# Shaping a helical minibinder against a DUF1476 protein

The starting design is an 80-residue minibinder that rests its first, third and fourth helices against a helical surface of its target, a DUF1476 domain-containing protein from Rhizobiaceae. All structures and binding outcomes here are computed rather than measured.

Target sequence: MADFRDRKKAMEDQYFQDAERTLKLKSRHDRLLAKWIAGLIGRDDVAGYADEITDARFKGGGDAGVLSKALADLQAAGHSISEQDVAAKMREFTVEAAEQL

Starting binder sequence: NFDIKLLLLIIFAIKEFLENSKSISSYTKKKMFKALAKVKKKIISKKGKNYKDLRKEIKKIIKKFMSPEDRIELALALMQ

Structure prediction before any mutation:
């Protein structure tokens, strides 16, 4: 019983440690993605745009919210980029963000 | 070493989780919002607190008000 309680506490601590690491990774990813998109759509306030991308993450169900906003912003600026192409860029930036950990 | 800015992001994510939660009472949500706002003020003011202390305060709030099941669901939601 004591061993089970210690394992459960360790598991919960691991979940939160993993969540913190993931949020750091996602934050780096969102900044990279925002920089790329800001250049394509002519947005000078890159830091502000990165905040908008991160907001889409938390309000839109994670990566799905980010993808939807990114696609909408690119299409509104006249780019014919596909959802598949944006998802591929997101995977590339995820790898790049992980290399910075 | 986690960035202090990461703690602001964690607080924002917790608030979004609470807004969408159906298992946590409105009373508990209000108490958590109030407690998290105090930690956010400490982060913004940059007065007297390091990352470790502020992280611990956030974890105490989660532990005080959320069931073990809700805490795991929060962690999983943060990993989306």
């Amino acid at each position: 019983m004591a061993d089970f309680r210690d394992r459960k506490k360790a598991m919960e601590d691991q979940y939160f440690q993993d969540a913190e690491r993931t949020l750091k990774l996602k934050s780096r990813h969102d900044r990279l993605l925002a920089k790329w998109i800001a250049g394509l759509i002519g947005r000078d306030d890159v830091a502000g745009y990165a905040d908008e991308i991160t907001d889409a993450r938390f309000k839109g169900g994670g990566d799905a919210g980010v993808l939807s906003k990114a696609l909408a912003d690119l299409q509104a600026a006249g780019h014919s980029i596909s959802e598949q192409d944006v998802a591929a860029k997101m995977r590339e930036f995820t790898v790049e963000a992980a290399e910075q950990l | 070493n986690f960035d202090i800015k990461l703690l602001l992001l964690i607080i924002f994510a917790i608030k979004e989780f609470l807004e969408n939660s159906k298992s946590i009472s409105s009373y508990t949500k209000k108490k958590m919002f109030k407690a998290l706002a105090k930690v956010k003020k400490k982060i913004i003011s940059k007065k007297g607190k390091n990352y470790k202390d502020l992280r611990k305060e956030i974890k105490k709030i989660i532990k005080k008000f959320m069931s073990p099941e809700d805490r795991i669901e929060l962690a999983l939601a943060l990993m989306q």

On binder helix 1, Phe2 and Leu6 meet target Lys24, with Leu6 also touching target Leu23, while Leu9, Phe12, Ala13 and Glu16 gather around target Phe58. Helices 3 and 4 cover the target's Tyr15, Phe16 and Ala19. Around that patch, binder Arg55, Lys59 and Arg71 form salt bridges with target Glu20, Asp13 and Glu12, respectively.

Each design is made from, and compared with, the best one so far, called the reference. Mutations are always in the binder.

## The C-terminal end and the middle of helix 1

What comes of changing methionine 79 to leucine, at the end of helix 4? Predicted binding is reduced. Met79 lies against target Asp18, Ala19 and Thr22, whereas the leucine design cannot be placed reliably. A branched side chain may fit this surface less well than flexible methionine.

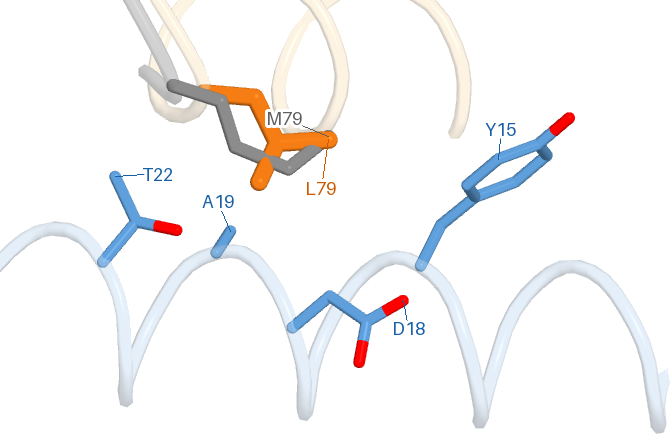
Methionine 79 to leucine, with the old side chain in gray, the new one in orange, and target Tyr15, Asp18, Ala19 and Thr22 in blue. Here and below, any dashes link polar atoms that lie close in one sampled model; the text follows the consensus of the predictions, so the two can differ.

How about isoleucine 10 to serine, in helix 1? This design underperforms badly in silico. Ile10 only grazes target Glu20 and Leu23, yet with serine no dependable complex emerges. The isoleucine may support the binder's own hydrophobic packing, which a small polar residue would do poorly.

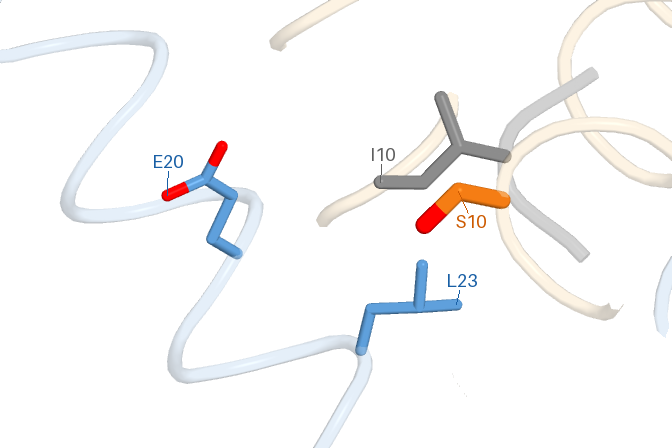
Isoleucine 10 to serine, beside target Glu20 and Leu23.

What if asparagine 1 to serine, leucine 9 to methionine and isoleucine 43 to valine come together? Predicted binding is reduced. Position 1, at the N-terminus, and position 43, in helix 2, make no lasting target contact before or after. Leu9 touches target Phe58, and Met9 extends this to target Lys26, Ser27 and Thr54.

Elsewhere, binder Lys5 gains a salt bridge with target Asp51 and binder Phe12 reaches target Lys59, but binder Lys63 comes close to the like-charged target Lys9. That repulsion or a change within the binder could outweigh the gains, and no single mutation can be blamed.

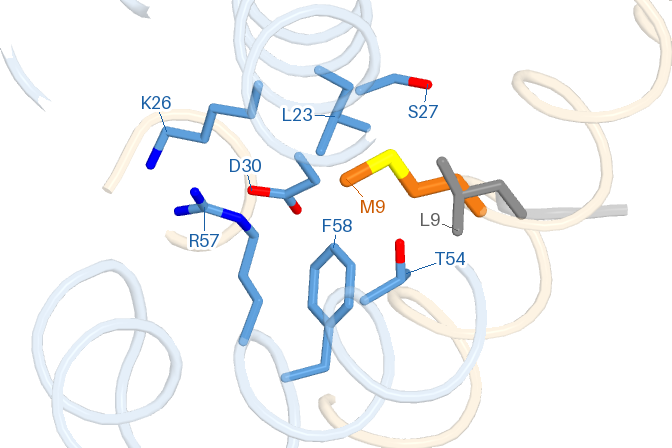
Leucine 9 to methionine, among target residues including Lys26, Ser27, Thr54 and Phe58.

How does isoleucine 10 to valine fare? It underperforms the reference in silico. Val10 rests against target Leu23, which isoleucine only brushes, so the contacts do not explain the loss. Since valine costs less than serine, hydrophobic bulk seems to matter here.

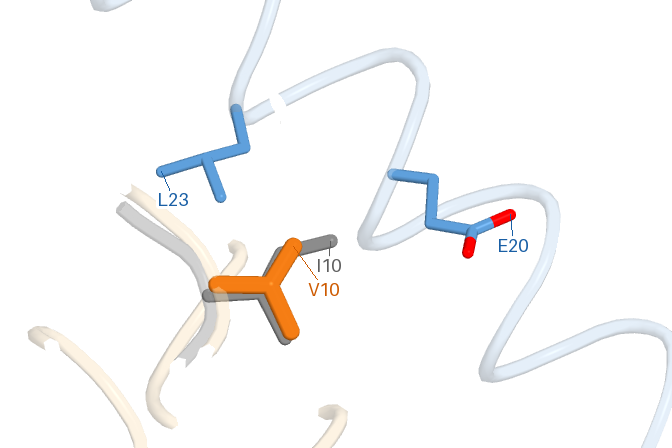
Isoleucine 10 to valine, with target Glu20 and Leu23.

At the tip of the chain, what does glutamine 80 to threonine do? It reduces predicted binding. The backbone of Gln80 hydrogen-bonds to target Arg57, while that of Thr80 bonds to target Lys26. Threonine branches next to the backbone and may steer the tail into a less favorable position.

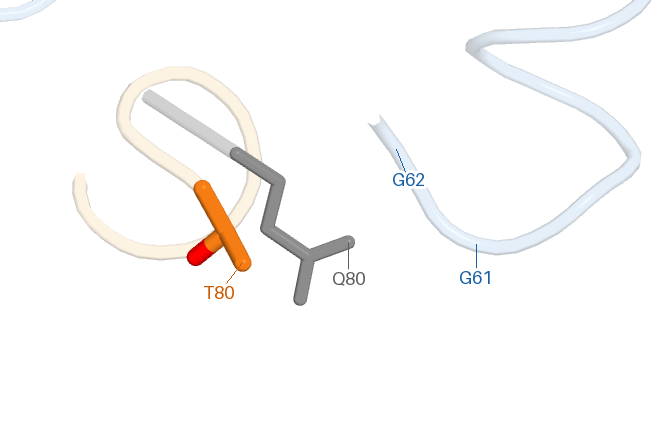
Glutamine 80 to threonine, near target Gly61 and Gly62.

Back on helix 1, what follows from leucine 9 to tyrosine? Predicted binding is essentially unchanged, so the starting design remains the reference. Tyr9 keeps the contact with target Phe58, spreads over target Leu23, Lys26, Ser27 and Thr54, and hydrogen-bonds to target Asp30 and Arg57.

Binder Phe12 and Leu76 also pick up target Thr54 and Tyr15, respectively, while binder Phe2 loses target Lys24 and binder Met79 loses target Thr22. There appears to be room for a ring, but the accompanying shifts may cancel its benefit.

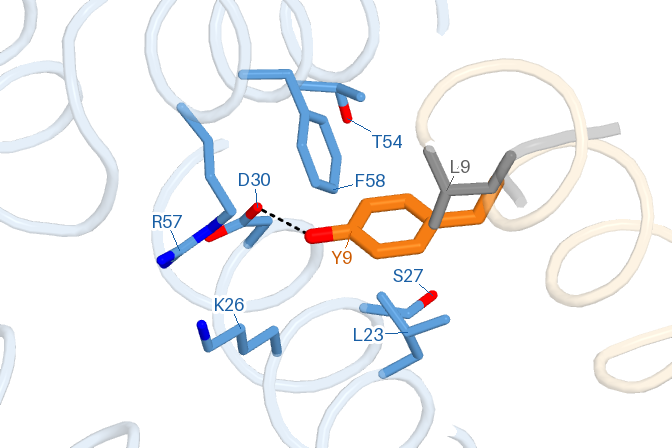
Leucine 9 to tyrosine, with target residues including Leu23, Asp30, Arg57 and Phe58.

## Around target Phe16, Phe58 and the N-terminal edge

What is the effect of leucine 74 to isoleucine, in helix 4? Predicted binding is sharply reduced. Leu74 sits against target Phe16, and the isoleucine design finds no convincing placement. The two residues are the same size, which points to shape: isoleucine's earlier branch may disturb the helix or its packing.

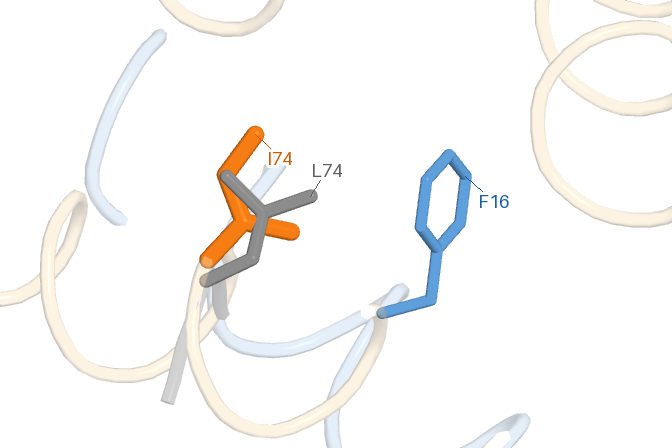
Leucine 74 to isoleucine, next to target Phe16.

And alanine 13 to leucine, in helix 1? The design underperforms in silico. Ala13 puts its methyl group against target Phe58, while with leucine the binding arrangement becomes uncertain. The helices may approach too closely here for a larger side chain.

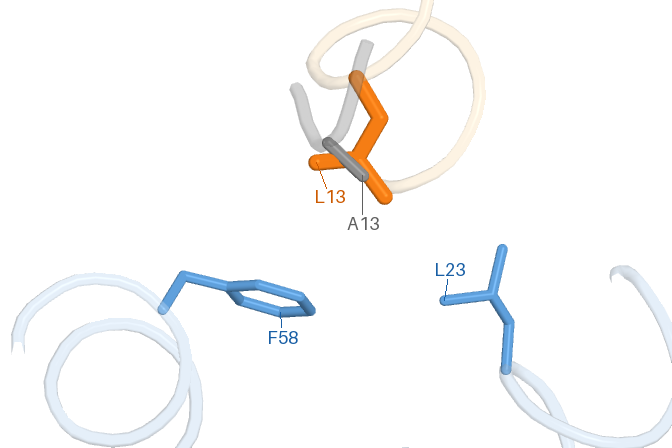
Alanine 13 to leucine, with target Leu23 and Phe58.

Near the start of helix 1, what does phenylalanine 2 to arginine bring? Predicted binding is about unchanged, and the mutation is not kept. Phe2 leans on target Lys24, whereas Arg2 sits near the positive charges of target Arg28 and Arg31. Water and side-chain flexibility may soften the repulsion at this edge.

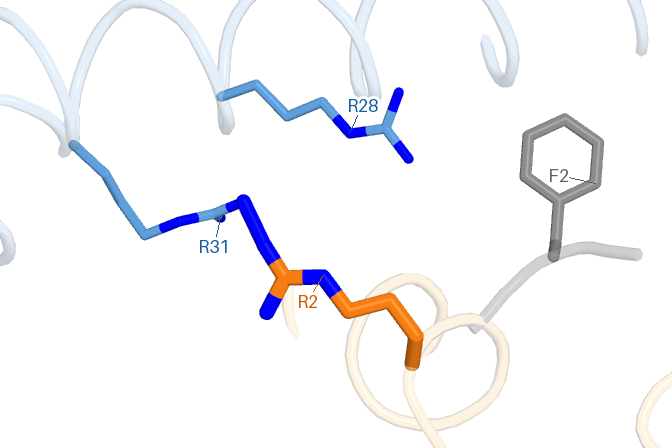
Phenylalanine 2 to arginine near target Arg28 and Arg31, with the old binder overlaid on the new pose.

What happens when alanine 13 to leucine joins glutamate 16 to isoleucine and proline 68 to aspartate? The combination underperforms by a wide margin in silico. In the reference, Ala13 and Glu16 touch target Phe58, Glu16 also meets target Lys59, and Pro68 in helix 4 skims target Lys8 and Glu12. The new complex is too uncertain to read. Leu13 alone costs less, so one or both of its companions probably add to the loss.

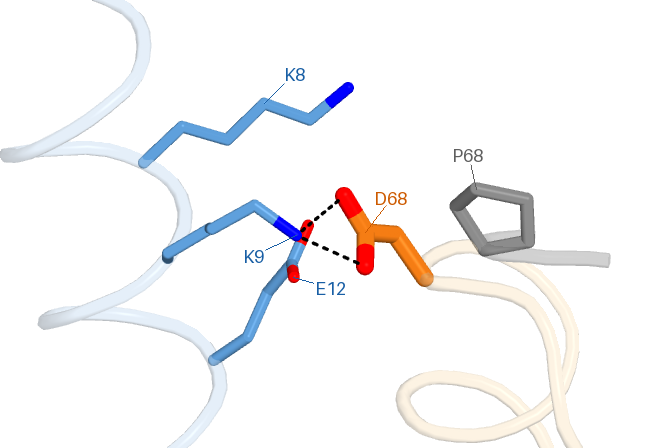
Proline 68 to aspartate, near target Lys8, Lys9 and Glu12.

How does helix 1 take phenylalanine 2 to glutamate, aspartate 3 to phenylalanine and alanine 13 to glutamate together? Predicted binding is reduced. Beforehand, Phe2 meets target Lys24, Ala13 meets target Phe58, and Asp3 has no regular partner on the target. Afterward, there is no reliable pose. A larger, charged residue at position 13 is a plausible cause, though this design does not isolate it.

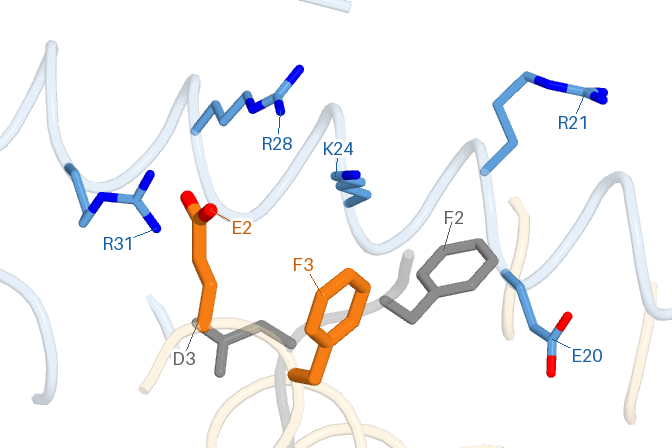
Phenylalanine 2 to glutamate and aspartate 3 to phenylalanine, overlaid on the earlier design's pose, with target Glu20, Arg21, Lys24, Arg28 and Arg31.

In helix 3, what about isoleucine 62 to leucine? The design performs about level with the reference in silico, so Ile62 stays. Both side chains lie against target Phe16. This position seems less particular about branching than position 74, which touches the same ring.

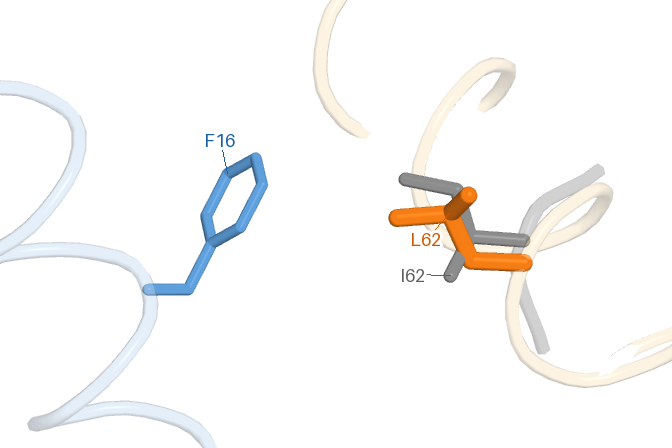
Isoleucine 62 to leucine, beside target Phe16.

What does the reverse exchange, leucine 6 to isoleucine, do in helix 1? Here predicted binding is reduced. Leu6 nestles against target Leu23 and Lys24, but the isoleucine design has no well-defined position on the target. As at position 74, a branch beside the backbone may be a poor fit.

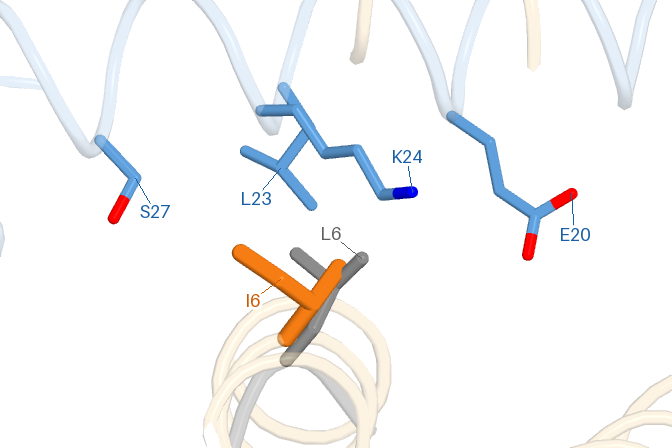
Leucine 6 to isoleucine, with target Glu20, Leu23, Lys24 and Ser27.

## The target-facing sides of helices 4 and 1

What comes of alanine 75 to phenylalanine, in helix 4? Predicted binding is improved, and this design becomes the reference. Ala75 touches target Tyr15, while Phe75 reaches both target Tyr15 and Phe16. The new ring probably buries aromatic surface that a methyl group leaves uncovered.

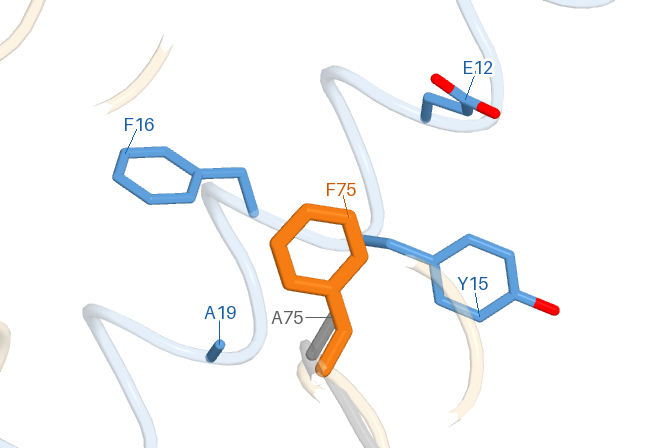
Alanine 75 to phenylalanine, among target Glu12, Tyr15, Phe16 and Ala19.

With Phe75 in place, how does alanine 13 to glutamine fare? It underperforms the new reference in silico. Gln13 still touches target Phe58, but binder Phe12 loses target Asp55, and binder Glu16 loses target Phe58 and Lys59. Together with the leucine result, this suggests that extra bulk at position 13 pushes its neighbors away from the target.

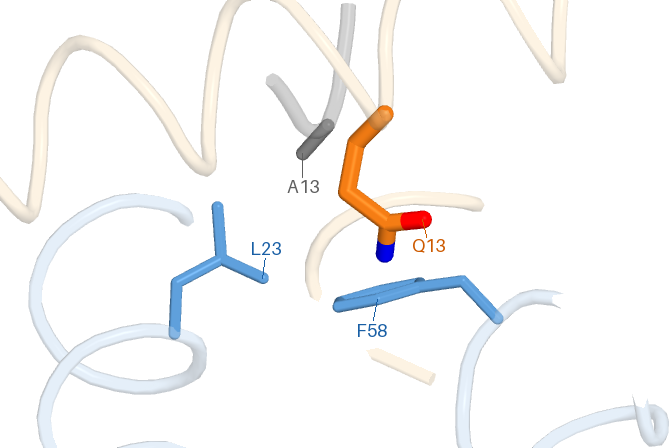
Alanine 13 to glutamine, beside target Leu23 and Phe58.

One residue earlier, what does phenylalanine 12 to lysine do? The design outperforms the reference in silico and replaces it, carrying Lys12 forward with Phe75. Phe12 lies against target Asp55 and Phe58. Lys12 keeps the contact with that ring and forms a salt bridge with the aspartate, while binder Gln80 gains a backbone-to-backbone hydrogen bond with target Asp63. Lysine likely suits this mixed surface because it offers a hydrocarbon stem to the ring and a positive tip to the acid.

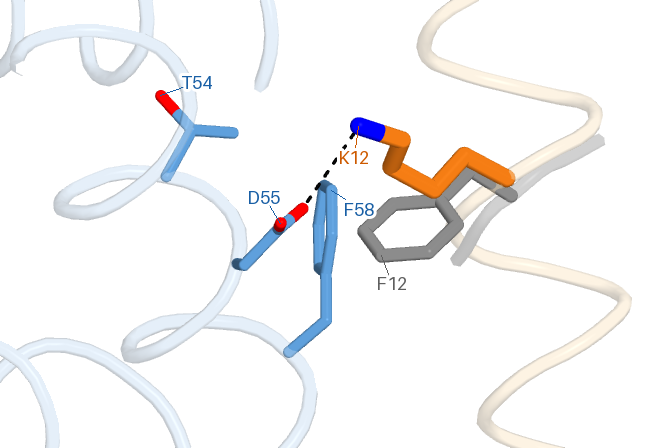
Phenylalanine 12 to lysine, with target Thr54, Asp55 and Phe58.

What if helix 1 now receives phenylalanine 2 to glutamate, lysine 5 to phenylalanine and leucine 9 to methionine? Predicted binding is improved, and all three mutations enter the reference. Phe2, which by this stage rests on target Glu20, gives way to a glutamate that lies along target Arg28 and forms a salt bridge with it. Where Lys5 has no stable contact, Phe5 covers target Ser27, Arg31, Ala50 and Thr54. Met9 keeps leucine's contacts with target Leu23 and Phe58 and adds target Lys26, Ser27, Asp30 and Thr54.

Nearby, binder Ile10 settles onto target Leu23, and binder Lys12 gains a salt bridge with target Asp51 and a hydrogen bond to its backbone. Binder Glu16, Met79 and Gln80 lose touch with target Lys59, Thr22 and Gly61, respectively. Fuller packing and better charge matching may explain the gain, but the credit belongs to the set: Glu2 and Met9 each also appear in a design that underperforms, and Phe5 is never tried alone.

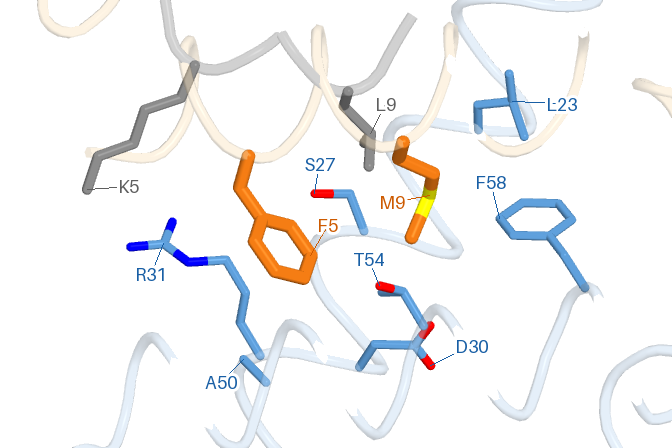
Leucine 9 to methionine and lysine 5 to phenylalanine, with target Leu23, Ser27, Asp30, Arg31, Ala50, Thr54 and Phe58.

In helix 4, what is the effect of leucine 78 to isoleucine? Predicted binding is roughly unchanged, and Leu78 stays. Either residue touches target Ala19 and Leu23, and Ile78 adds a hydrogen bond from its backbone to target Lys26. Binder Phe75 gains target Ala19 while binder Met9 loses target Asp30, in what looks like an even trade.

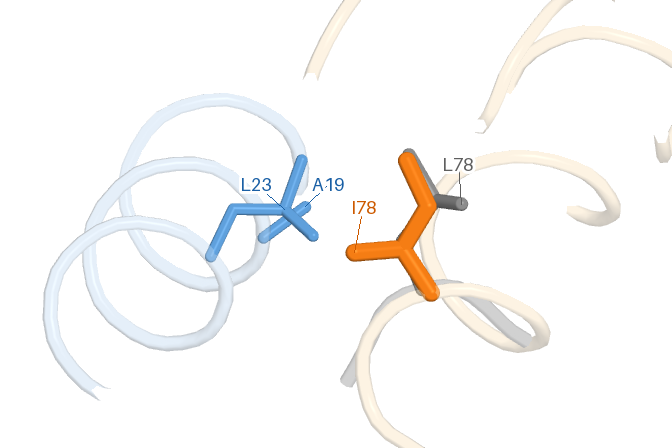
Leucine 78 to isoleucine, next to target Ala19 and Leu23.

## The interface as a whole

The best design overall carries Glu2, Phe5, Met9, Lys12 and Phe75. It far outperforms the starting design in silico, and its interface is predicted with confidence.

Final binder sequence: NEDIFLLLMIIKAIKEFLENSKSISSYTKKKMFKALAKVKKKIISKKGKNYKDLRKEIKKIIKKFMSPEDRIELFLALMQ

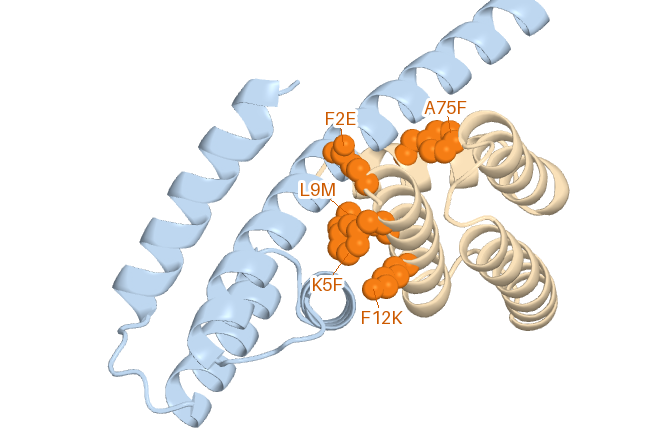
The final complex, with the target in pale blue, the binder in pale orange, and side chains that differ from the start as orange spheres.

Along binder helix 1, the predictions favor a hydrophobic face of Phe5, Leu6, Met9, Ile10 and Ala13, laid across the target surface around Leu23, Ser27, Thr54 and Phe58. Beside it, they favor a long, positive side chain at position 12, within reach of target Asp51 and Asp55. Glutamate at position 2 complements target Arg28, although it is supported only as a set with Phe5 and Met9.

On helix 4, they favor an aromatic ring at position 75 against target Tyr15 and Phe16, along with leucine at 74, methionine at 79 and glutamine just beyond at 80. Binder Arg55, Lys59 and Arg71 still pair with target Glu20, Asp13 and Glu12, though no mutation tests their worth. Positions 62 and 78 accept either leucine or isoleucine.

The predictions disfavor enlarging binder Ala13, shrinking Ile10, and putting isoleucine at 6 or 74, leucine at 79 or threonine at 80. Added contacts alone do not ensure a gain, as Tyr9 shows. What they favor overall is hydrophobic packing shaped to the available space, bordered by charges that complement the target's own.